Copper chaperone from Actinomycetes: what an antibody needs to hold its helix and the loop beside it

The binder here, an antibody Fv, covers one face of a small copper chaperone: a helix, the loop that follows it, and the start of the next strand. That surface is mixed. It has small polar side chains, an acid and an arginine close together, a histidine at one edge, and exposed backbone along the loop and strand. The structures and the changes in binding are both computed, the latter from how a structure prediction model rates each variant's interface; nothing here is measured.

Target sequence: MCNACSCGTADTATTETTSETTTDPFAAAETAVFSVTGMTCGHCVSSVTSEVSRIDGVSAVDVDLASGSVTVTSERPVGRDVVRAAVEEAGYQLVDA

Starting binder, heavy chain (HC) then light chain (LC): VH: EVQLVESGGGLVQPGGSLRLSCAASGFTSSNDWSHWVRQAPGKGLEWVASIYPSSGYTSYADSVKGRFTISADTSKNTAYLQMNSLRAEDTAVYYCARLVFVRPSSSGRRGQVFYWGQGTLVTVSS VL: DIQMTQSPSSLSASVGDRVTITCRASQSIGNDLAWYQQKPGKAPKLLIYSASILQSGVPSRFSGSRSGTDFTLTISSLQPEDFATYYCQQNKFADDLTFGQGTKVEIK

Predicted complex (target, then binder):
């Protein structure tokens, strides 16, 4: 829901989702990178960070507007369908693999 | 335990400038949304500005656009509010806040919680 | 640009009374509403987040509920320490936060 922001037309995103998993018993965080189309303004940042951060187990969300990348840090791997639902609730679309 | 400490408030004449600081400690991330909220004497709470440090995105209330600048130094876990062209109506206690997501004990979805600083008083008077 | 309409602006009540404070959002915010208590000279204190979830350490006499865009804070049996000003806040959009006007709860 990119209301009141002047979002430009985004090019097709081609970035694949990758996950890096650590086996360090002391480490409690997982990271995954997702590609989201349509994020061209800061109101989009607010919407996506808010919805993705509400996912159980998520500890940090970093958005790179230039690439359309959303980096999710979590206690355990977060399902792609869960992330898609959050991104769609924010008004944007997760790029399929 | 998390803590936010504001500093930099004081007495300034109309047209002057002040810079407020908000030092954060105990948070697990330096990239959380950071905010300034103010409260004029006897009045309600008014959002002033927000920053999302990882993207550099900022937003401002209409009442302060063009005069105030929010910034952050993630290496110091500190947010700032540069206030220029101050007016009498800017007189308020300025609170910094940080948005934190918490897990409710009975839910799988995290909630959003502001942590507040103690506030710093800015008085704009001749 | 979400407006939060809070009512009443003030009320008088006795210890033991049930107190109800309402907020209405100008558009849908889901459950992204918080309630705060503020005493003079202090920062606001979180009572309820996500419309209905009680913050840790807050007495169970406080509760929050939602019906569409209407939100309610209830104090089931008012105590002497509950005389304060209460605010609602929408935080659906972190870049455009808005607060209700506040409700001052005074001793009758």
């Amino acid at each position: 829901m990119c209301n009141a922001c002047s979002c430009g037309t985004a090019d097709t995103a081609t970035t694949e989702t990758t996950s890096e998993t650590t086996t360090d018993p002391f480490a409690a965080a997982e990271t995954a990178v997702f590609s989201v189309t349509g994020m061209t303004c800061g109101h989009c940042v607010s919407s996506v960070t808010s919805e993705v951060s509400r996912i159980d187990g998520v500890s940090a969300v970093d958005v790179d507007l230039a690439s359309g990348s959303v980096t999710v840090t979590s206690e355990r791997p977060v399902g792609r369908d869960v992330v898609r639902a959050a991104v769609e609730e924010a008004g944007y679309q997760l790029v399929d693999a | 335990e998390v803590q936010l400490v504001e500093s930099g408030g004081g007495l300034v004449q109309p047209g002057g400038s002040l810079r407020l600081s908000c030092a954060a400690s105990g948070f697990t991330s330096s990239n959380d949304w950071s905010h300034w909220v103010r409260q004029a004497p006897g009045k309600g709470l008014e959002w002033v500005a927000s920053i999302y440090p990882s993207s550099g995105y900022t937003s401002y209330a209409d009442s302060v656009k063009g005069r105030f600048t929010i910034s952050a130094d993630t290496s110091k876990n500190t947010a700032y509010l540069q206030m220029n062209s101050l007016r009498a109506e800017d007189t308020a206690v300025y609170y910094c806040a940080r948005l934190v997501f918490v897990r409710p004990s009975s839910s799988g979805r995290r909630g959003q919680v502001f942590y507040w600083g103690q506030g710093t008083l800015v008085t704009v008077s001749s | 640009d979400i407006q939060m309409t809070q009512s009443p602006s003030s009320l008088s009540a006795s210890v033991g009374d049930r107190v109800t404070i309402t907020c209405r959002a100008s558009q849908s915010i889901g459950n992204d509403l918080a309630w705060y208590q503020q005493k003079p000279g202090k920062a606001p204190k979180l009572l309820i987040y996500s419309a209905s979830i009680l913050q840790s350490g807050v007495p169970s006499r406080f509760s929050g509920s939602r019906s569409g865009t209407d939100f309610t804070l209830t104090i089931s049996s008012l105590q002497p320490e509950d005389f304060a000003t209460y605010y609602c806040q929408q935080n659906k959009f972190a870049d455009d936060l808005t607060f209700g006007q506040g409700t001052k709860v005074e001793i009758k």

Numbering runs sequentially along each chain, so it won't match the usual antibody schemes.

In the starting model, HC W33 and Y52 lie on target V45, with T49 alongside. HC R109 pairs with target E51, HC R110 reaches target R54 and the backbone of V58, and LC D32 forms a salt bridge with R54. LC F93 and D95 cover target H43. Each mutant below is compared with the running best at that point.

The first mutant carries one edit in CDR-L3, LC D95->S. It is predicted to leave the complex with the target essentially unchanged, so the running best stays as it is. D95 hydrogen-bonds to target H43 and S46. S95 is shorter and uncharged, and keeps only light contact with G42, H43 and S46. The pose also shifts, which may be how the loss is absorbed, but the contacts don't prove it.

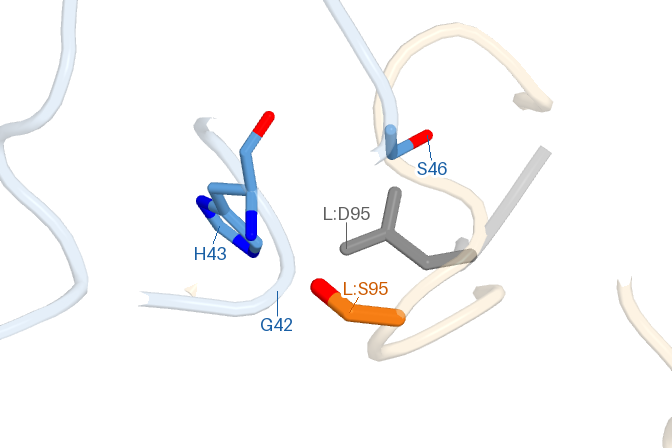
Close-up of LC D95->S with target G42, H43 and S46; the old side chain is gray, the new one orange and the target's residues blue. Only one of the repeated predictions is pictured each time, with dashes for its possible hydrogen bonds; the text follows the consensus of the predictions, so the two can differ.

The next mutant combines HC Y57->E in CDR-H2, HC R110->F in CDR-H3 and LC D32->E in CDR-L1. With these edits, the predicted interaction between binder and target weakens, and they are dropped. Before them, Y57 packs on target G42, R110 packs on R54 and bonds to the backbone of V58, and D32 pairs with R54. The model can't place the new side chains reliably. Phenylalanine can't replace arginine's charge or side-chain hydrogen bonds, which may contribute, but three edits came together and none can be singled out.

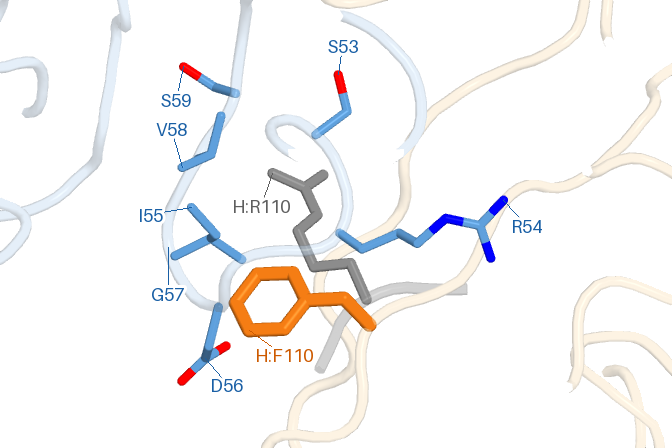
HC R110->F laid onto the earlier design's pose, with target S53, R54, I55, D56, G57, V58 and S59.

HC S55->N in CDR-H2 is a single edit. Predicted direction for binding to the target: upward. It becomes the new running best. S55 only grazes target V63, while N55 lightly touches both V45 and V63 as the pose shifts. Asparagine is larger and has a polar amide, so it can reach further, though contacts this light don't fully explain the gain.

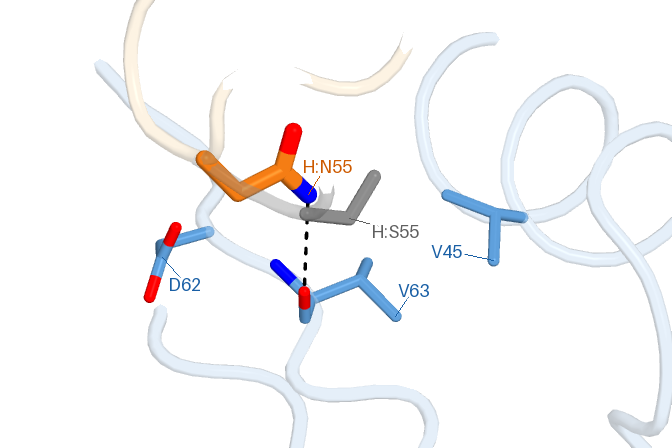
Close-up of HC S55->N with target V45, D62 and V63.

HC R109->N, in CDR-H3, is tried on that design. The model expects the complex with the target to be about as stable as before, and the edit isn't kept. R109 has a salt bridge with target E51 and packs on R54; N109 has no steady contact with the target. The binder shifts, and other residues pick up contacts: HC N31 bonds to the backbone of S59, S54 packs on A60, and N55 bonds to T49. Those gains may offset the lost charge pair, even though HC R110 loses hydrogen bonds to R54 and V58.

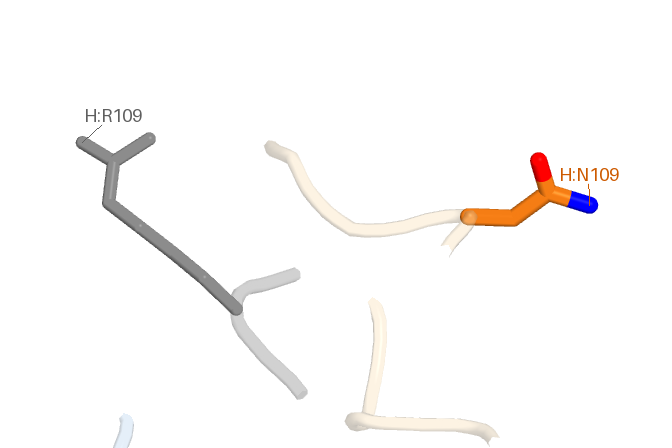
HC R109->N, with the old binder laid onto the new pose; no target residue is close enough to be drawn.

HC R110->D reverses the charge next door. Once it is introduced, the predicted interaction with the target weakens, so R110 stays. R110 bonds to the backbone of target S53 and V58, pairs backbone to backbone with R54, and packs on R54. D110 has no steady contact. New packing by HC N55 on D62 and HC Y57 on V45 doesn't make up for it in the prediction. The likely reason is the loss of a long side chain that can hydrogen-bond to the loop.

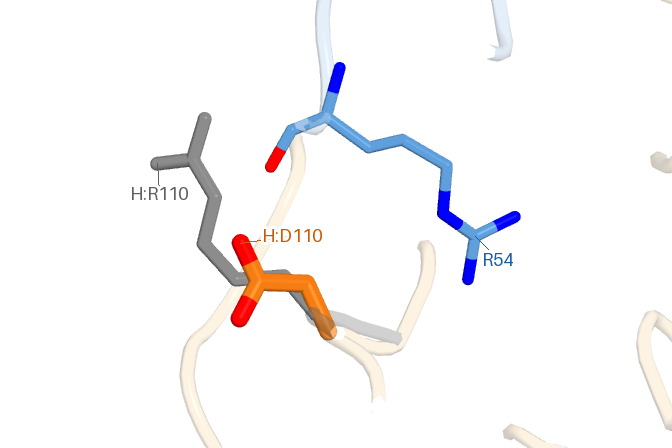
HC R110->D, with the old binder laid onto the new pose and target R54 shown.

Another mutant makes three edits: HC R109->K, HC R110->H and LC K92->R. Predicted direction for binding to the target: downward. None is carried forward. R109 and LC K92 both have salt bridges with target E51, and R110 holds the loop backbone. Lysine and arginine keep a positive charge at 109 and 92, so loss of charge there is a poor explanation. Histidine is shorter than arginine and may not serve the loop as well, but the new positions are uncertain and the edits can't be separated.

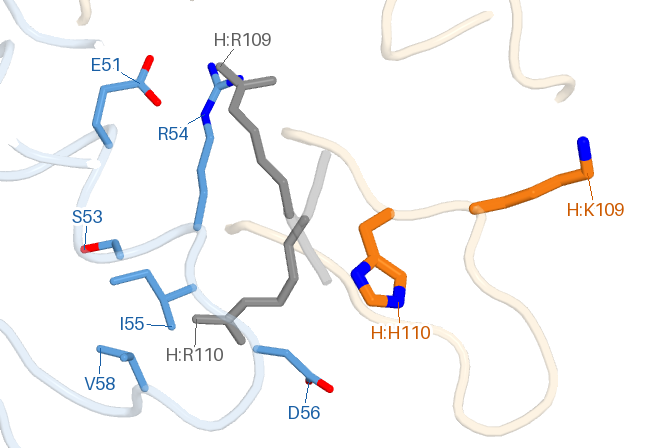
HC R110->H and HC R109->K laid onto the earlier design's pose, with target E51, S53, R54, I55, D56 and V58.

Two CDR-L3 edits follow, LC N91->D and LC F93->Y. Together they are predicted to stabilize the complex with the target, and both join the running best. Position 91 has no steady target contact before or after. F93 only brushes H43, S46 and S47, whereas Y93 packs on H43. Tyrosine keeps the aromatic ring and adds a hydroxyl, which suits a histidine neighbor. LC K92 loses its salt bridge with E51, so the gain comes despite that loss, and the pair can't be split.

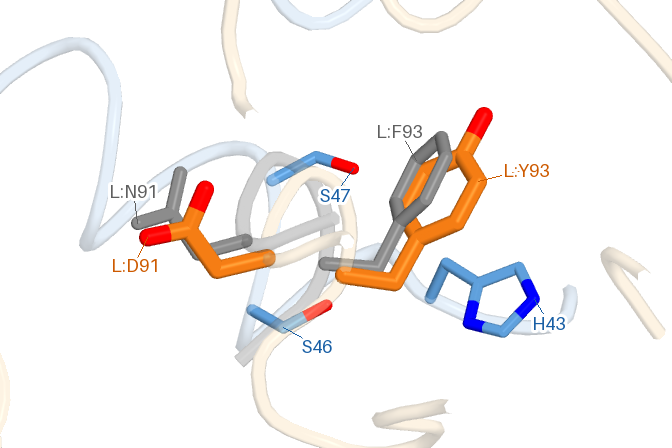
Close-up of LC F93->Y and LC N91->D with target H43, S46 and S47.

The next mutant has HC Y52->R, HC R109->K and LC D96->L. With them in place, the predicted interaction with the target weakens sharply, and all three are rejected. Y52 packs on target V45 and T49 and bonds to the backbone of V61; R109 pairs with E51; D96 lies lightly against H43. The model gives no dependable placement for the replacements. Arginine at 52 gives up an aromatic ring that sits against V45, a plausible part of the loss but not an isolated one.

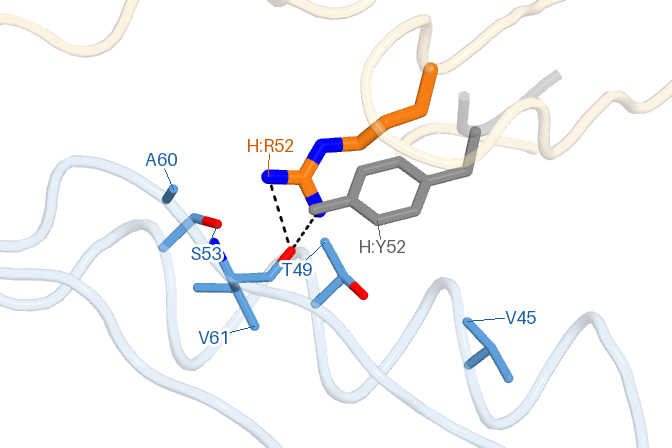
Close-up of HC Y52->R with target V45, T49, S53, A60 and V61.

HC R109->S returns to the residue facing target E51, this time alone. Predicted direction for binding to the target: steeply downward. R109 is kept. Serine is short and neutral, so it can't replace the salt bridge with E51 or the packing on R54. That fits the drop, but asparagine also removed the charge, at little predicted cost, in an earlier background. One difference is that LC K92 no longer pairs with E51 here, which may leave R109 with more to do.

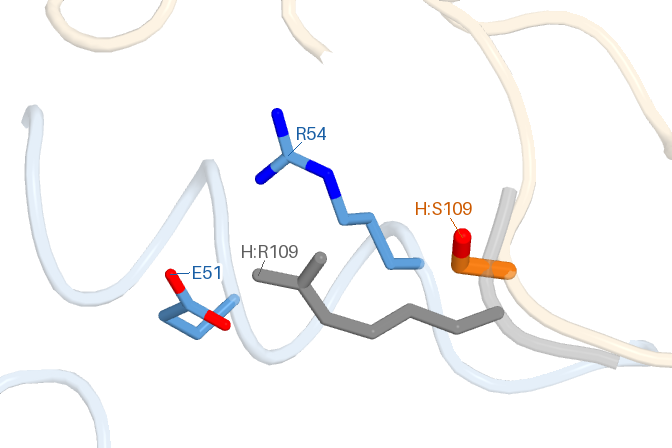
Close-up of HC R109->S with target E51 and R54.

HC Y52->N and HC R110->F are tested together. The pair is predicted to destabilize the complex with the target badly, and neither is carried forward. Y52 loses its ring over V45 and T49, and R110 loses the side chain that bonds to the backbone of S53 and V58. Asparagine is polar but small, and phenylalanine is large but can't form side-chain hydrogen bonds. Either could hurt; the mutant doesn't say which does, and its modelled placement is unreliable.

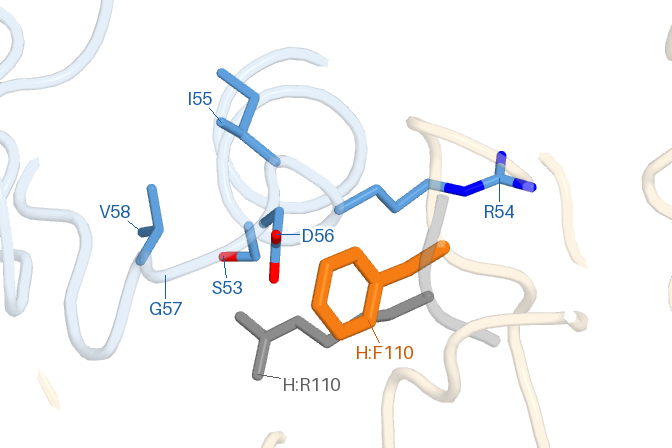
Close-up of HC R110->F with target S53, R54, I55, D56, G57 and V58.

Then come HC F101->Y and HC R103->L in CDR-H3, with LC D95->S again. Once they are introduced, the predicted interaction with the target strengthens, and all three are kept. F101 packs on target S50, S53 and R54; Y101 still packs on S53 and R54 and adds a hydrogen bond to S53. R103 barely meets D56, and L103 has no steady contact. S95 keeps a bond to S46 but loses those to H43. The tyrosine hydroxyl suits a polar serine, though the pose shifts and the credit is shared. HC N55 also gains a bond to the backbone of V61 and packs on D62.

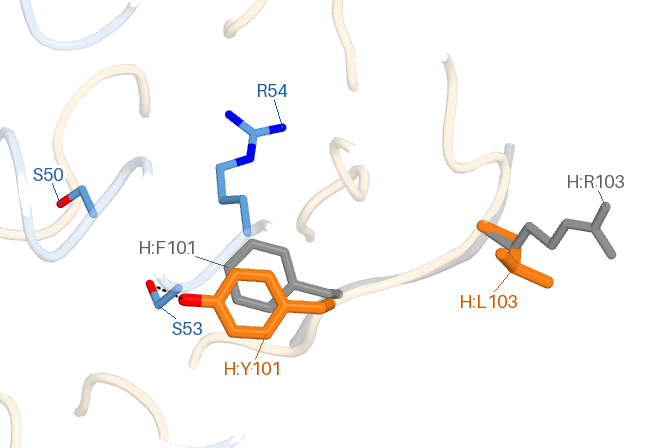
HC F101->Y and HC R103->L, with the old binder laid onto the new pose and target S50, S53 and R54 shown.

HC Q112->P is a single CDR-H3 edit. Predicted direction for binding to the target: strongly downward. Q112 stays. It packs on target R54, while P112 makes only slight contact there, and HC Y101 loses its bond to S53 as the pose shifts. Proline is rigid and may disturb the loop's shape, which would fit a loss that reaches beyond position 112.

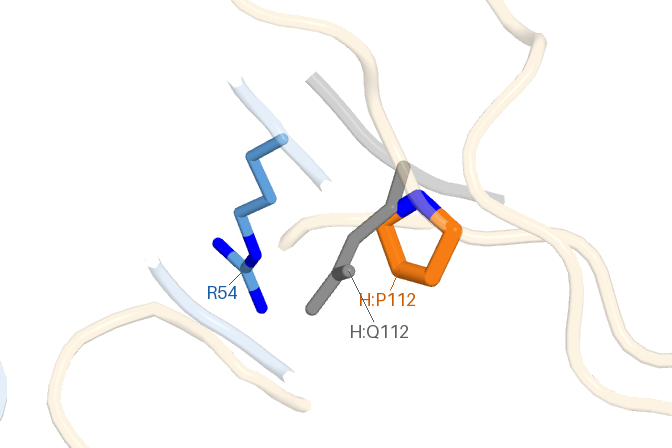
Close-up of HC Q112->P with target R54.

HC P53->L sits in CDR-H2. The edit is predicted to stabilize the complex with the target and becomes part of the running best. Neither P53 nor L53 has a steady target contact. After the pose shifts, HC N31 bonds to S53 and to the backbone of S53 and V58, while N55 and Y101 lose bonds. The benefit looks indirect, and the contacts don't explain how leucine brings it about.

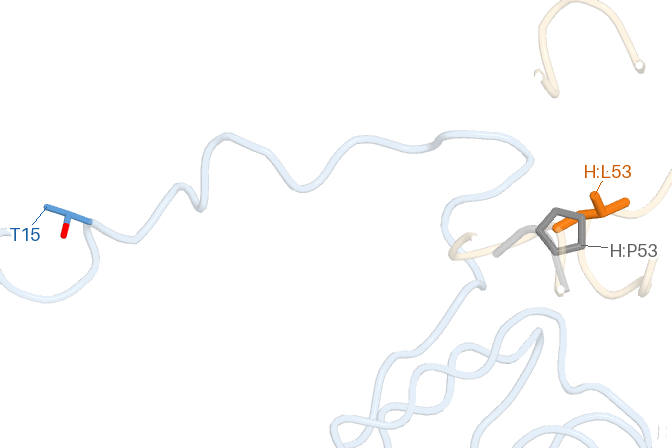
Close-up of HC P53->L with target T15.

HC N31->S in CDR-H1 is paired with LC S95->D, which restores the original aspartate. With both edits, the predicted interaction with the target weakens greatly, and the running best is unchanged. N31 bonds to S53 and to the backbone of S53 and V58; S31 only skims S53, S59 and A60. D95 regains its contacts with H43 and S46, yet the mutant still falls. Serine's shorter side chain probably can't span the same bonds, but the edits aren't separated.

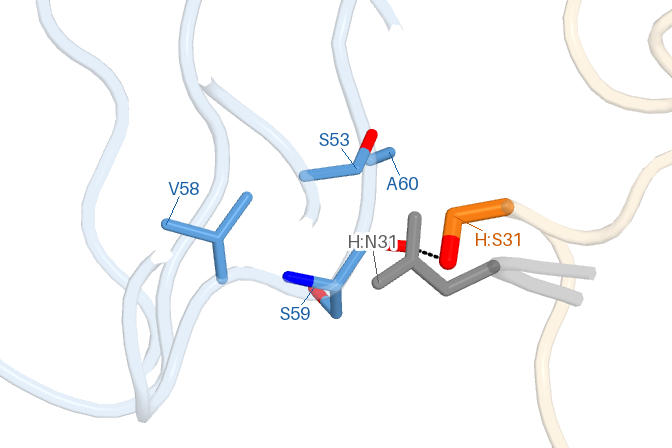
Close-up of HC N31->S with target S53, V58, S59 and A60.

HC Y52->F removes only a hydroxyl, and HC G111->M comes with it. Predicted direction for binding to the target: far downward. Both are dropped. Y52 bonds to S53 and to the backbone of V61 and packs on T49 and V61; F52 keeps only the packing on T49. M111 touches R54 as lightly as glycine did. The missing hydroxyl is a reasonable suspect, with methionine's bulk not excluded.

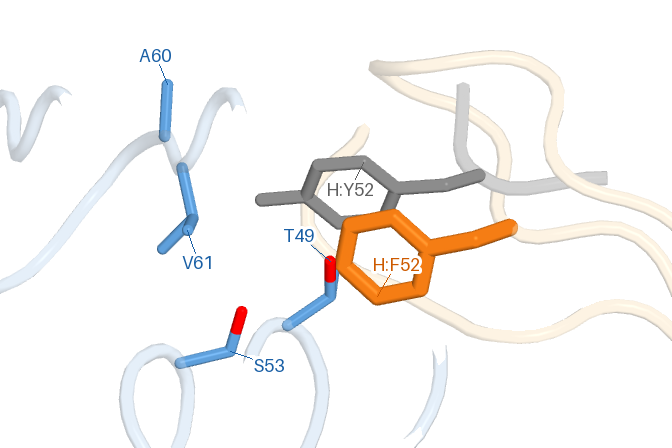
Close-up of HC Y52->F with target T49, S53, A60 and V61.

HC G108->M and HC R110->W change two CDR-H3 positions. They are predicted to destabilize the complex with the target severely, so neither is kept. G108 pairs backbone to backbone with target D56, and R110 bonds to the backbone of S53, I55 and V58 while packing on R54 and D56. Tryptophan is large but lacks arginine's charge and most of its hydrogen-bonding capacity. The new side chains aren't placed with confidence, and the fault can't be assigned.

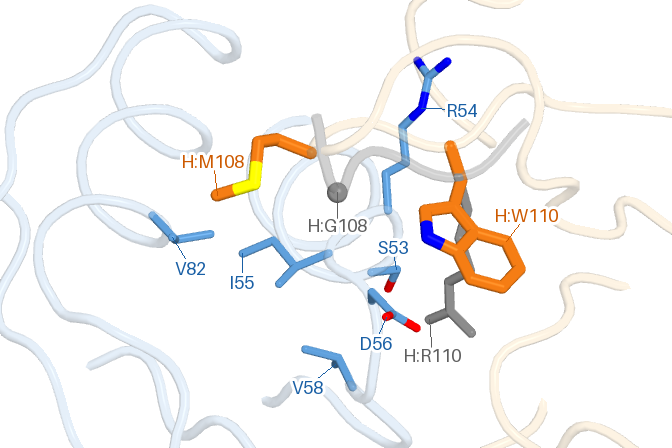
Close-up of HC R110->W and HC G108->M with target S53, R54, I55, D56, V58 and V82.

HC G111->V is made alone. Once it is introduced, the predicted interaction with the target strengthens, and it is carried forward. G111 only grazes R54, and V111 has no steady contact. Beside it, though, Q112 now bonds to S50 and R54, and HC S30 bonds to the backbone of S59. Some bonds from N31, Y52 and G108 disappear. Valine restricts the backbone more than glycine, so it may help hold the loop in a useful shape.

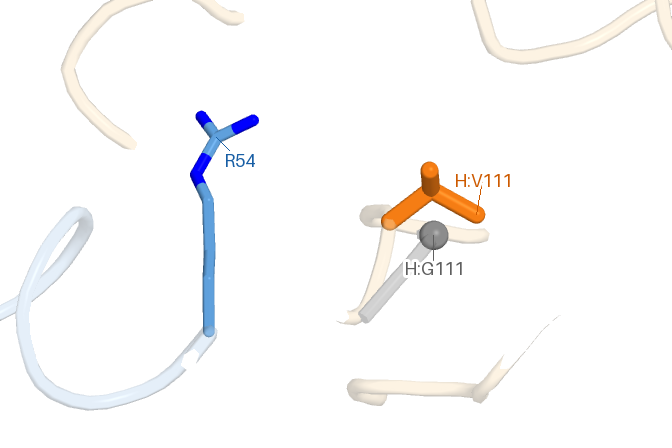
Close-up of HC G111->V with target R54.

That last mutant is the overall best, predicted to bind far better than the start. It carries HC P53->L, S55->N, F101->Y, R103->L and G111->V, and LC N91->D, F93->Y and D95->S.

Final binder, heavy chain then light chain: VH: EVQLVESGGGLVQPGGSLRLSCAASGFTSSNDWSHWVRQAPGKGLEWVASIYLSNGYTSYADSVKGRFTISADTSKNTAYLQMNSLRAEDTAVYYCARLVYVLPSSSGRRVQVFYWGQGTLVTVSS VL: DIQMTQSPSSLSASVGDRVTITCRASQSIGNDLAWYQQKPGKAPKLLIYSASILQSGVPSRFSGSRSGTDFTLTISSLQPEDFATYYCQQDKYASDLTFGQGTKVEIK

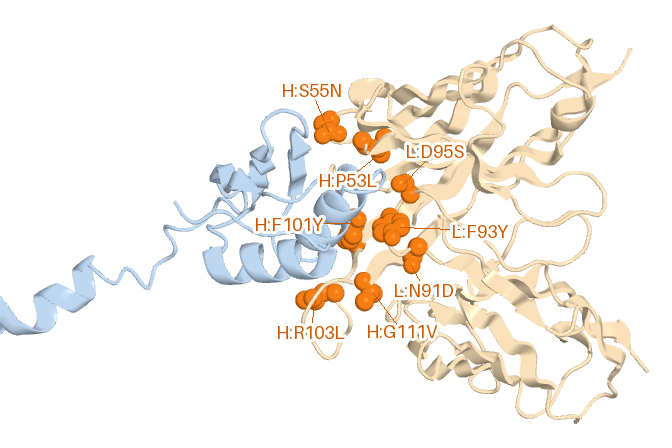
The whole final complex, target pale blue and binder pale orange, with the side chains that differ from the start as orange spheres.

So what do the predictions favor against this target? Keep a long, hydrogen-bonding arginine at HC 110 for the loop backbone from S53 to V58. Aspartate alone weakens predicted binding there, and F, H and W all sit in mutants that lose, though always with other edits. Keep tyrosine at HC 52, where ring and hydroxyl serve T49 and V61; R, N and F all appear in large losses, again in company. An arginine at HC 109 suits E51, but its importance seems to depend on the background, since asparagine was tolerated once and serine was not. Keep a flexible amide at HC 112 near S50 and R54, and avoid proline. Asparagine looks useful at HC 31 and HC 55, more firmly at 55, where it was tested alone. On the light chain, tyrosine at 93 suits H43, and serine at 95 is at least tolerated. Finally, residues that never touch the target can still matter: leucine at HC 53 and valine at HC 111 each help in the predictions, probably through the shape and placement of their loops.